# Side-chain changes in a nanobody directed at a flagellar FlbD family protein

## The starting design

The target is a bacterial protein of the flagellar FlbD family, and the binder is a 124-residue nanobody. All structures and outcomes here come from computational prediction, and none has been tested experimentally.

Target sequence: MIKLTRLNGSELYLNQDLIKSIEEKPDTTIELINGDRILVREQPDEIIDRIIAFRLRIVRLAGGDAQTTQSNVKSTNSFSFFPYF

Starting nanobody: QVQLQESGGGLVQAGGSLRLSCAASGRTDSLLITGWFRQAPGKEREFVATVLWEFGIFVYADFVKGRFTLSRDNAKNMVYLQMNSLKPEDTAVYYCGAKTSHSSLKDSASYDYWGQGTQVTVSS

In silico complex, binder last:
């Protein structure tokens, strides 16, 4: 799940696997695989960054690099220092 | 090494349709993003649409407004741009670009590979 913001400011949690497309109309429009459309305040790049960040946490990247998709970087630290890594 | 080859450009009247194709060959397993940009004379290369291969997500520029539809064939490493309701202002060279990172989807400078381009001309 990624957290997004509706146009009215309310929070929305979305399963990113349901996303079909993102459009840059005056407001960002997310089209779901079922054809539903959701307007959000976030820009497309922000949405993609949140999807990538969620994927990285699931994969439990070695070395704990917070900024990158470079999941191949070897780390000498053990899982005991990273809760679910 | 990745090579990209565009096809499907041409001359069409306003309101018409064209379908562009981008074929990727070589070491395509490292590509994370493939998409379309366009460049009119005297202008900078402009983002049109892209697909994020890992997620199956399509991203479209504002000016597309539902007129263009991106699709893909994973098995053939093909990306297609169906362009409908074409306008004279859509006249440009359309480039297929691809990259090995997810950042900066709309920034042409971040793309690692480019095709040679295909001319689209829309007459009024």
């Amino acid at each position: 799940m990624i957290k997004l913001t509706r146009l009215n400011g309310s929070e929305l949690y979305l399963n990113q696997d349901l996303i079909k497309s993102i459009e840059e109309k005056p407001d960002t429009t997310i089209e779901l695989i079922n054809g539903d459309r959701i307007l959000v305040r976030e820009q497309p790049d922000e949405i993609i960054d949140r999807i990538i960040a969620f994927r990285l946490r699931i994969v439990r990247l070695a070395g704990g690099d917070a900024q990158t998709t470079q999941s191949n970087v070897k780390s000498t630290n053990s899982f005991s220092f990273f809760p679910y890594f | 090494q990745v090579q990209l080859q565009e096809s499907g450009g041409g001359l069409v009247q306003a309101g018409g349709s064209l379908r562009l194709s981008c074929a990727a060959s070589g070491r395509t397993d490292s590509l994370l993003i493939t998409g379309w940009f366009r460049q009119a004379p005297g202008k900078e290369r402009e983002f049109v649409a892209t697909v994020l291969w890992e997620f199956g997500i399509f991203v479209y520029a504002d000016f597309v407004k539902g007129r263009f539809t991106l699709s893909r064939d994973n098995a053939k490493n093909m990306v297609y741009l169906q362009m409908n309701s074409l306008k004279p202002e859509d006249t440009a060279v359309y480039y297929c670009g691809a990259k090995t990172s997810h950042s900066s989807l709309k920034d042409s400078a971040s793309y690692d590979y480019w095709g040679q381009g295909t001319q689209v001309t829309v007459s009024s």

Residues are numbered sequentially along each chain, not by an antibody scheme.

The nanobody lies across a strand and a helix of the target. Binder F58 and Y60 form backbone hydrogen bonds with target K20, I22 and E24, as neighbouring strands of a sheet do. In CDR2, I57 rests on target I19 and I22, while L52, F55 and V59 cover helix residues P44, I48, I51, I52 and R55. From CDR3, H102 meets target I52 and L105 meets target I48. Salt bridges join binder E54 to target R55 and binder K106 to target E24.

## S101R/S108E

Our model estimates that S101R/S108E boosts binding over the starting design. Neither CDR3 position holds a steady target contact before or after. Nearby, however, binder H102 gains packing on target I48 and a hydrogen bond to D49, and binder S104 bonds to target D45, while framework Y60 releases target E23. The charged pair may act indirectly by reshaping the loop. Both changes are kept.

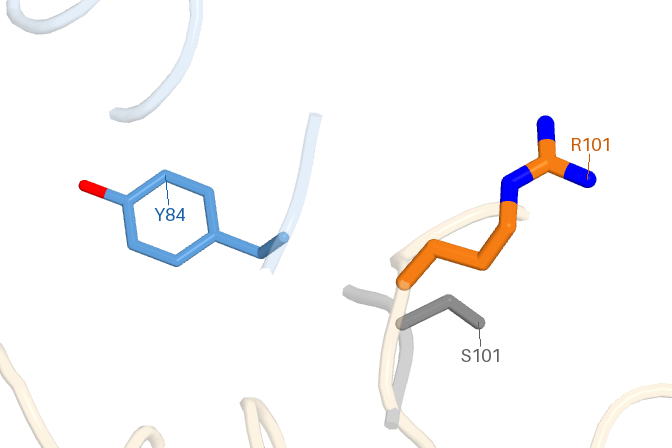
S101R near target Y84, with the old side chain in gray, the new one in orange and target residues in blue. Throughout, dashed lines are the polar contacts of just the one model drawn; the text follows the consensus of the predictions, so the two can differ.

## T100E/K106Q

The T100E/K106Q mutant is a weaker predicted hit than the best design so far. Position 100 stays clear of the target, but neutral Q106 offers target E24 only a hydrogen bond in place of a salt bridge. The binder shifts: W53 reaches target K74, H102 leaves target I48 and D49, and L105 leaves I48. Weaker charge pairing is a plausible cause.

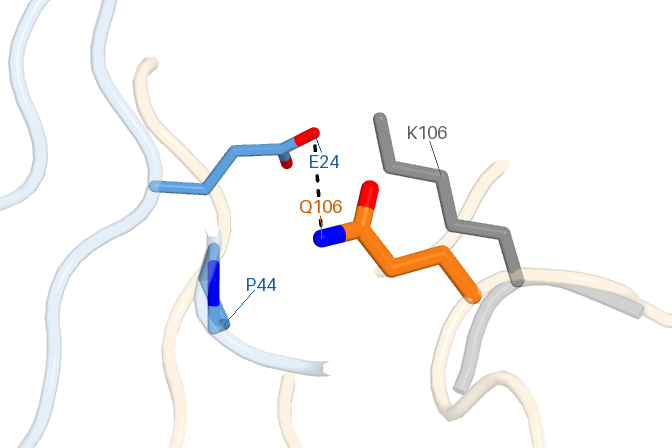
K106Q with target E24 and P44.

## D29F/S103K

For D29F/S103K, the computed outcome is strongly negative for binding, and the mutant cannot be placed reliably. Neither original residue holds the target steadily, so the contacts offer no explanation.

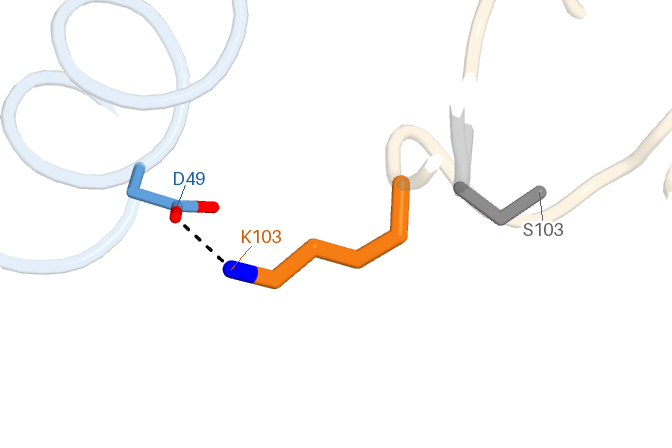
S103K with target D49.

## F55M/L105N

F55M/L105N is estimated to diminish binding. M55 keeps target I51 and R55 but lacks the ring's contact with I52. Polar N105 loses both the leucine's packing on target I48 and its backbone bond to D45. The binder moves, bringing L52 onto target I52 and V59 onto target I48, while H102 leaves I48. Poorer coverage of the helix by either change could account for the result.

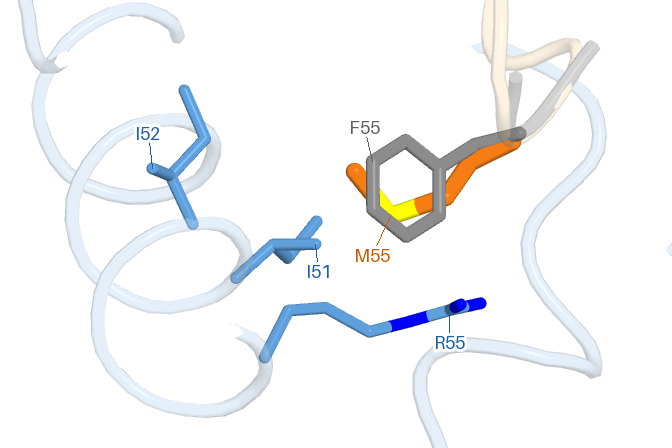
F55M with target I51, I52 and R55, the old binder laid onto the new pose.

## L52Q

The L52Q mutant is a much weaker predicted hit than the best design so far, with no dependable binding mode. The leucine lies against target I48, which cannot satisfy an amide's hydrogen-bonding groups. This lone change suggests that the site needs a nonpolar side chain.

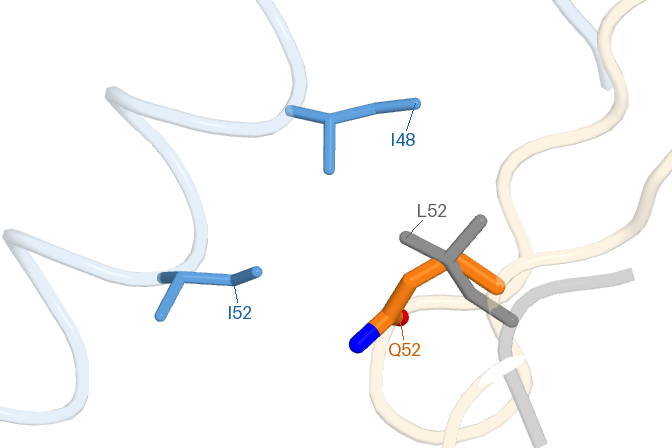
L52Q with target I48 and I52, the mutant laid onto the earlier design's pose.

## D29Y/G56K

Computed against the best design so far, D29Y/G56K is strongly negative for binding, and its placement is uncertain. D29 has no steady target contact, and G56 only grazes target K20. A lysine there might repel K20 or strain a backbone suited to glycine, though its effect is not isolated.

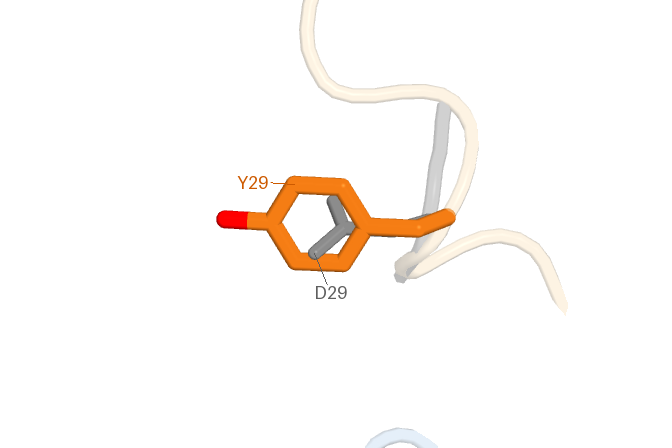
D29Y, the mutant laid onto the earlier design's pose, with no target residue close enough to be drawn.

## L52W/G56Y

Our model estimates that L52W/G56Y sharply diminishes binding, and it finds no convincing complex. Large rings replace both the leucine on target I48 and the glycine beside target K20. Tryptophan is hydrophobic but may be too bulky, and the glycine may tolerate no side chain.

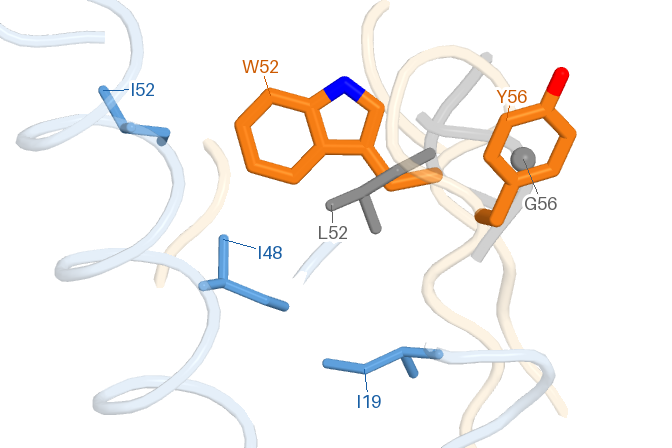
L52W and G56Y with target I19, I48 and I52.

## I33M/F58V/S103K

The I33M/F58V/S103K mutant is a stronger predicted hit than the best design so far. M33 just reaches target I48, and K103 makes no steady contact. V58 preserves the backbone bonds to target K20 and I22, consistent with valine's preference for strands. Binder V59 gains packing on target I48, and binder L105 on target P44 and D45. No change can be credited individually, and all three are carried forward.

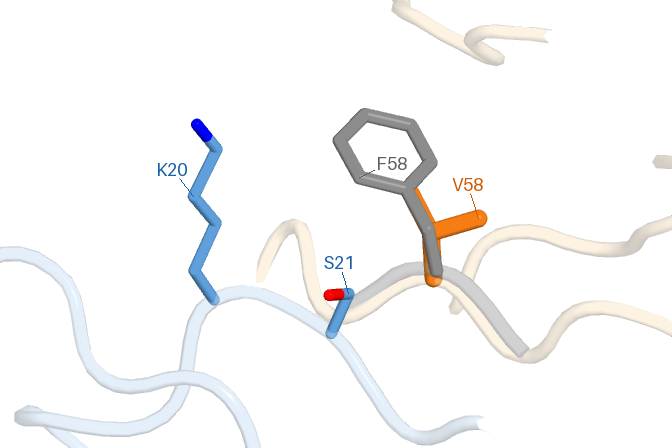
F58V with target K20 and S21.

## D29F

For D29F alone, the computed outcome is flat for binding, and the change is not kept. Neither side chain engages the target. Since this design also carries K103, the earlier collapse with D29F/S103K appears to depend on the surrounding sequence.

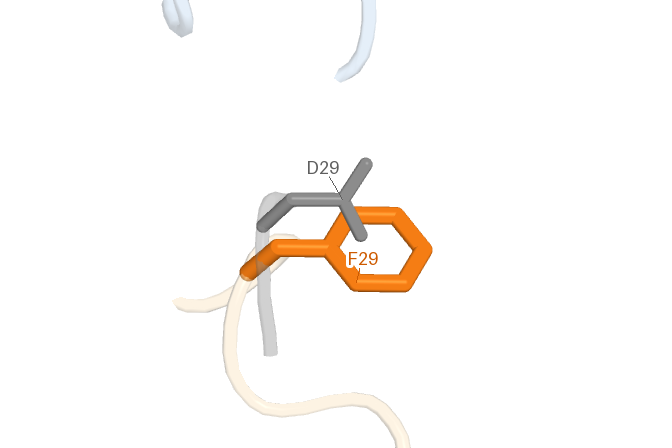
D29F, with no target residue close enough to be drawn.

## T100R

Our model estimates that T100R leaves binding about the same. Arginine, like threonine, finds no steady partner on the target, and T100 stays.

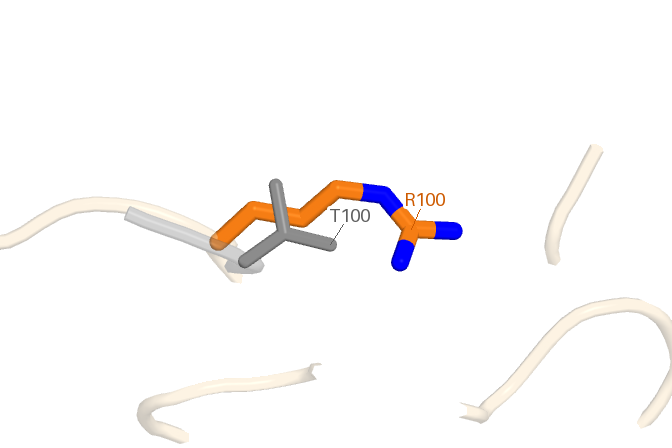
T100R, with no target residue close enough to be drawn.

## M33V/S104V

The M33V/S104V mutant is a much weaker predicted hit than the best design so far. V104 lacks the hydroxyl that bonds to target D45 and merely brushes that residue. The shorter V33 loses its light touch on target I48, and binder L105 leaves target P44. The missing hydrogen bond is the likelier cause, since a carboxylate is poorly served by a nonpolar neighbour.

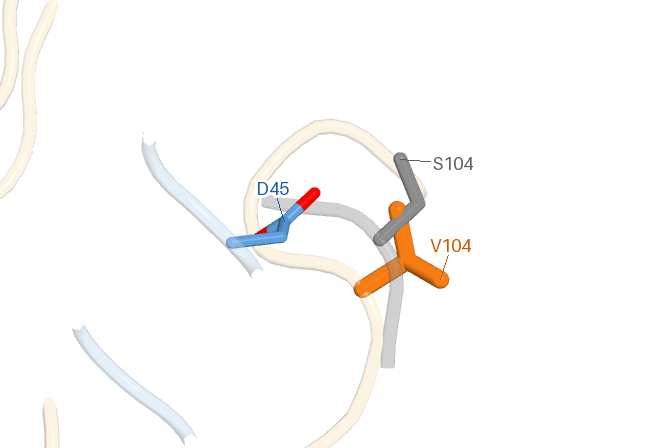
S104V with target D45.

## I57Y

The computed effect of I57Y is strongly negative for binding, leaving no trustworthy pose. Isoleucine fits against target I19 and I22, and the longer, rigid tyrosine probably cannot occupy that space without displacing the adjoining strand pairing.

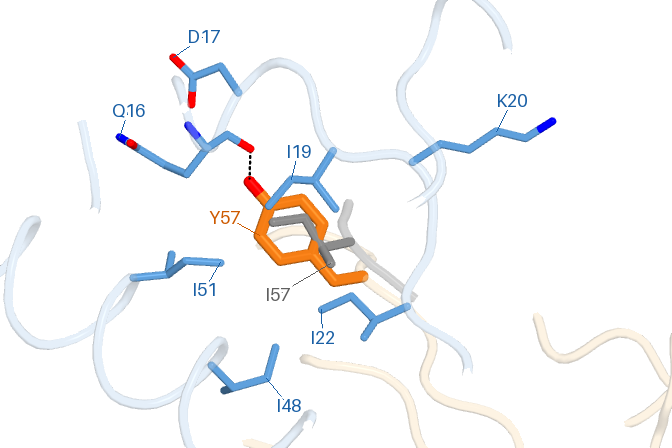
I57Y with target Q16, D17, I19, K20, I22, I48 and I51.

## L32I/I57L/K103E

L32I/I57L/K103E is estimated to diminish binding greatly. L57 retains target I19 and I22 and adds I48, but the binder shifts, and position 32 trades target I52 for F81. E103 brings a negative charge to the edge of target D45, although binder S104 gains a backbone bond there. Repulsion or altered hydrophobic shape could be responsible; added contacts do not ensure a better fit.

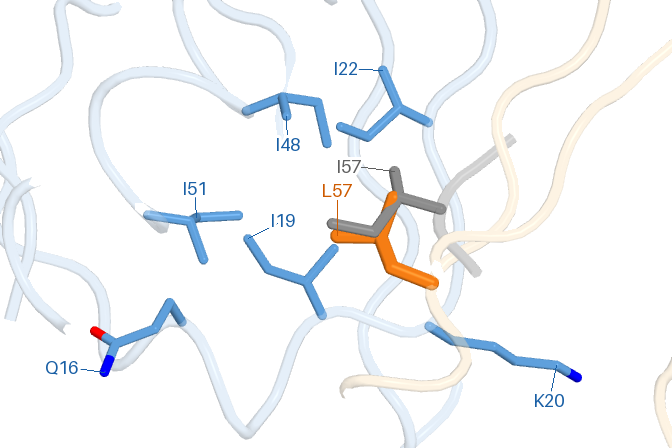
I57L with target Q16, I19, K20, I22, I48 and I51.

## I57L/V59F/L105N

The I57L/V59F/L105N mutant is a far weaker predicted hit than the best design so far and cannot be docked with confidence. V59 sits among target I22, P44 and I48, where a ring may not fit. N105 replaces a leucine that covers target P44, D45 and I48, and L57 alters the branching against target I19 and I22. Any of these could unseat the binder.

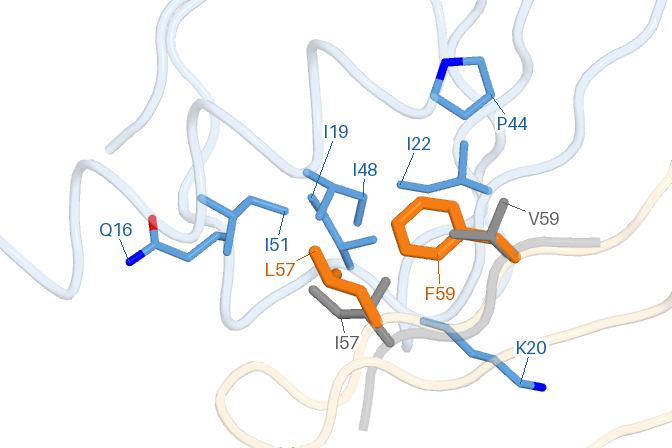
V59F and I57L with target Q16, I19, K20, I22, P44, I48 and I51, the mutant laid onto the earlier design's pose.

## L52F/K106M

For L52F/K106M, the computed outcome is strongly negative for binding. F52 adds target I52 to its contact with I48, and M106 lies on target E24 and P44 but cannot form the salt bridge. In the shifted complex, binder S104 gains a backbone bond to target D45, while binder L32 loses target I52 and binder V59 loses target I48. The ring may crowd out its neighbours, compounding the lost charge.

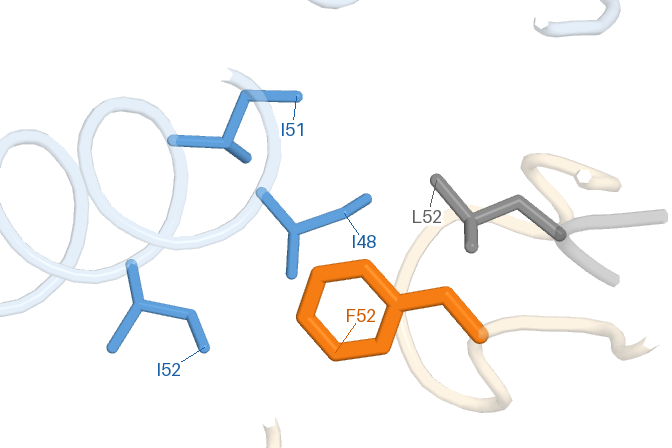
L52F with target I48, I51 and I52.

## K99M

Our model estimates that K99M boosts binding. Position 99 has no steady target contact with either residue, but binder H102 gains a hydrogen bond to target D45 while giving up packing on D49. Removing the charge at the base of CDR3 may let the loop settle differently. K99M is kept.

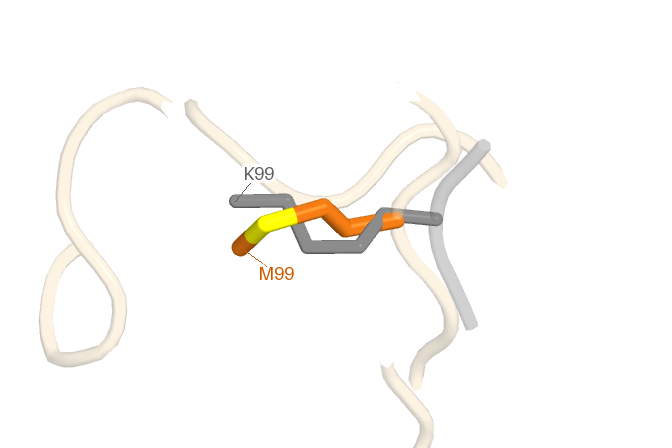
K99M, with no target residue close enough to be drawn.

## E54D/I57T/V58I

The E54D/I57T/V58I mutant is a weaker predicted hit than the best design so far. The shorter D54 loses the salt bridge to target R55, and the smaller, more polar T57 holds target I22 but not I19. Binder F55 also leaves target Q16. I58 keeps the backbone bonds and adds packing on target S21, so the other changes are the likelier causes.

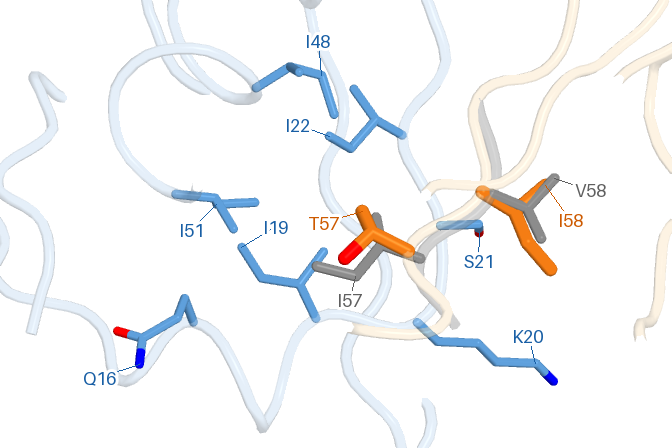
I57T and V58I with target Q16, I19, K20, S21, I22, I48 and I51.

## W53L/T100R

Computed against the best design so far, W53L/T100R is positive for binding, and both changes are kept. Neither position steadily touches the target, and binder F55 loses target Q16, so the contacts do not explain the gain. The earlier flat result for T100R points tentatively to W53L, but that comparison lacked M99.

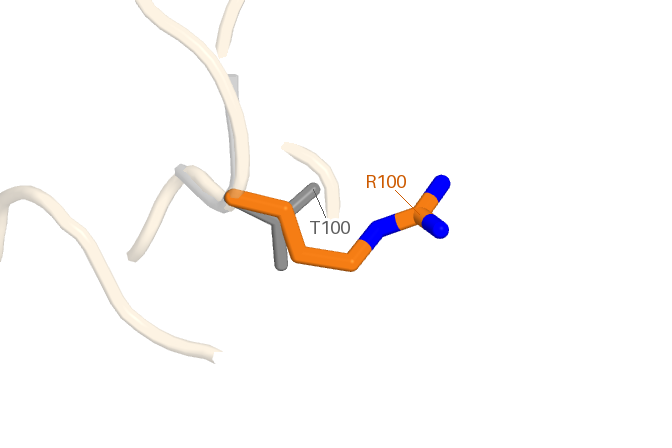
T100R, the old binder laid onto the new pose, with no target residue close enough to be drawn.

## E54D/I57N

Our model estimates that E54D/I57N greatly diminishes binding. E54 now only skims target R55, so D54 has little contact to lose. N57 exchanges packing on target I19 and I22 for hydrogen bonds to the backbone of target Q16 and I19. Binder M33 and V59 gain packing on target I48, and binder L52 on target I52, but these apparently cannot replace the isoleucine's hydrophobic fit.

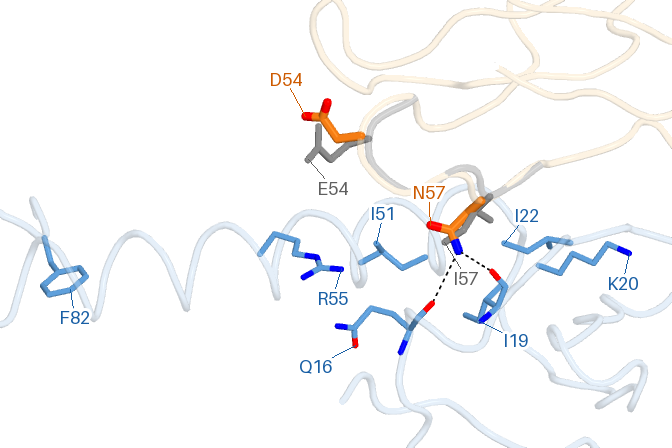
I57N and E54D with target Q16, I19, K20, I22, I51, R55 and F82.

## The resulting design

The best design overall carries I33M/W53L/F58V/K99M/T100R/S101R/S103K/S108E. Its interface is modelled with confidence, and its predicted binding is far better than that of the starting design.

Final nanobody: QVQLQESGGGLVQAGGSLRLSCAASGRTDSLLMTGWFRQAPGKEREFVATVLLEFGIVVYADFVKGRFTLSRDNAKNMVYLQMNSLKPEDTAVYYCGAMRRHKSLKDEASYDYWGQGTQVTVSS

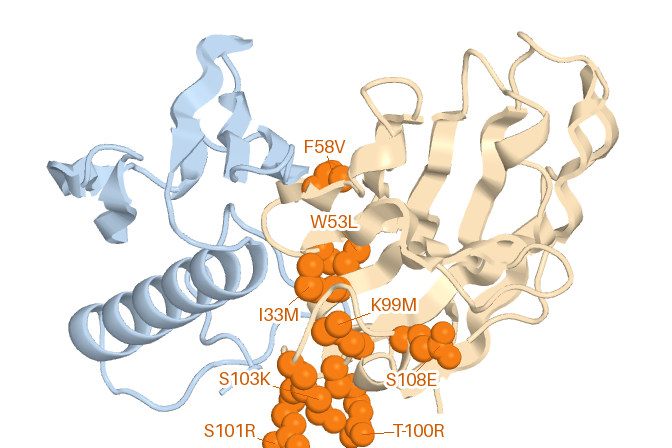
The whole final complex, with the target in pale blue, the binder in pale orange and side chains that differ from the start as orange spheres.

## What the target wants from a binder

The predictions favor a backbone pairing between binder positions 58 and 60 and target K20 and I22, flanked by closely fitted hydrophobic side chains. Binder I57 covers target I19 and I22, V59 covers I22 and P44, F55 covers I51 and R55, and L32 covers I52. The acidic residues are best met by CDR3: H102 bonds to target D45 and D49 while packing on I48 and I52, the S104 hydroxyl bonds to D45, L105 lies on P44 and D45, and positively charged K106 pairs with E24.

The predictions disfavor glutamine at binder position 52 and tyrosine at 57, each tested alone. Evidence from combined changes also argues against rings at 52 or 59, other replacements for I57 or G56, a nonpolar residue at 104, asparagine at 105 and loss of charge at 106. The computed gains come mostly with changes outside direct contact, so the favored approach is to preserve these anchors and vary the loop residues that support them.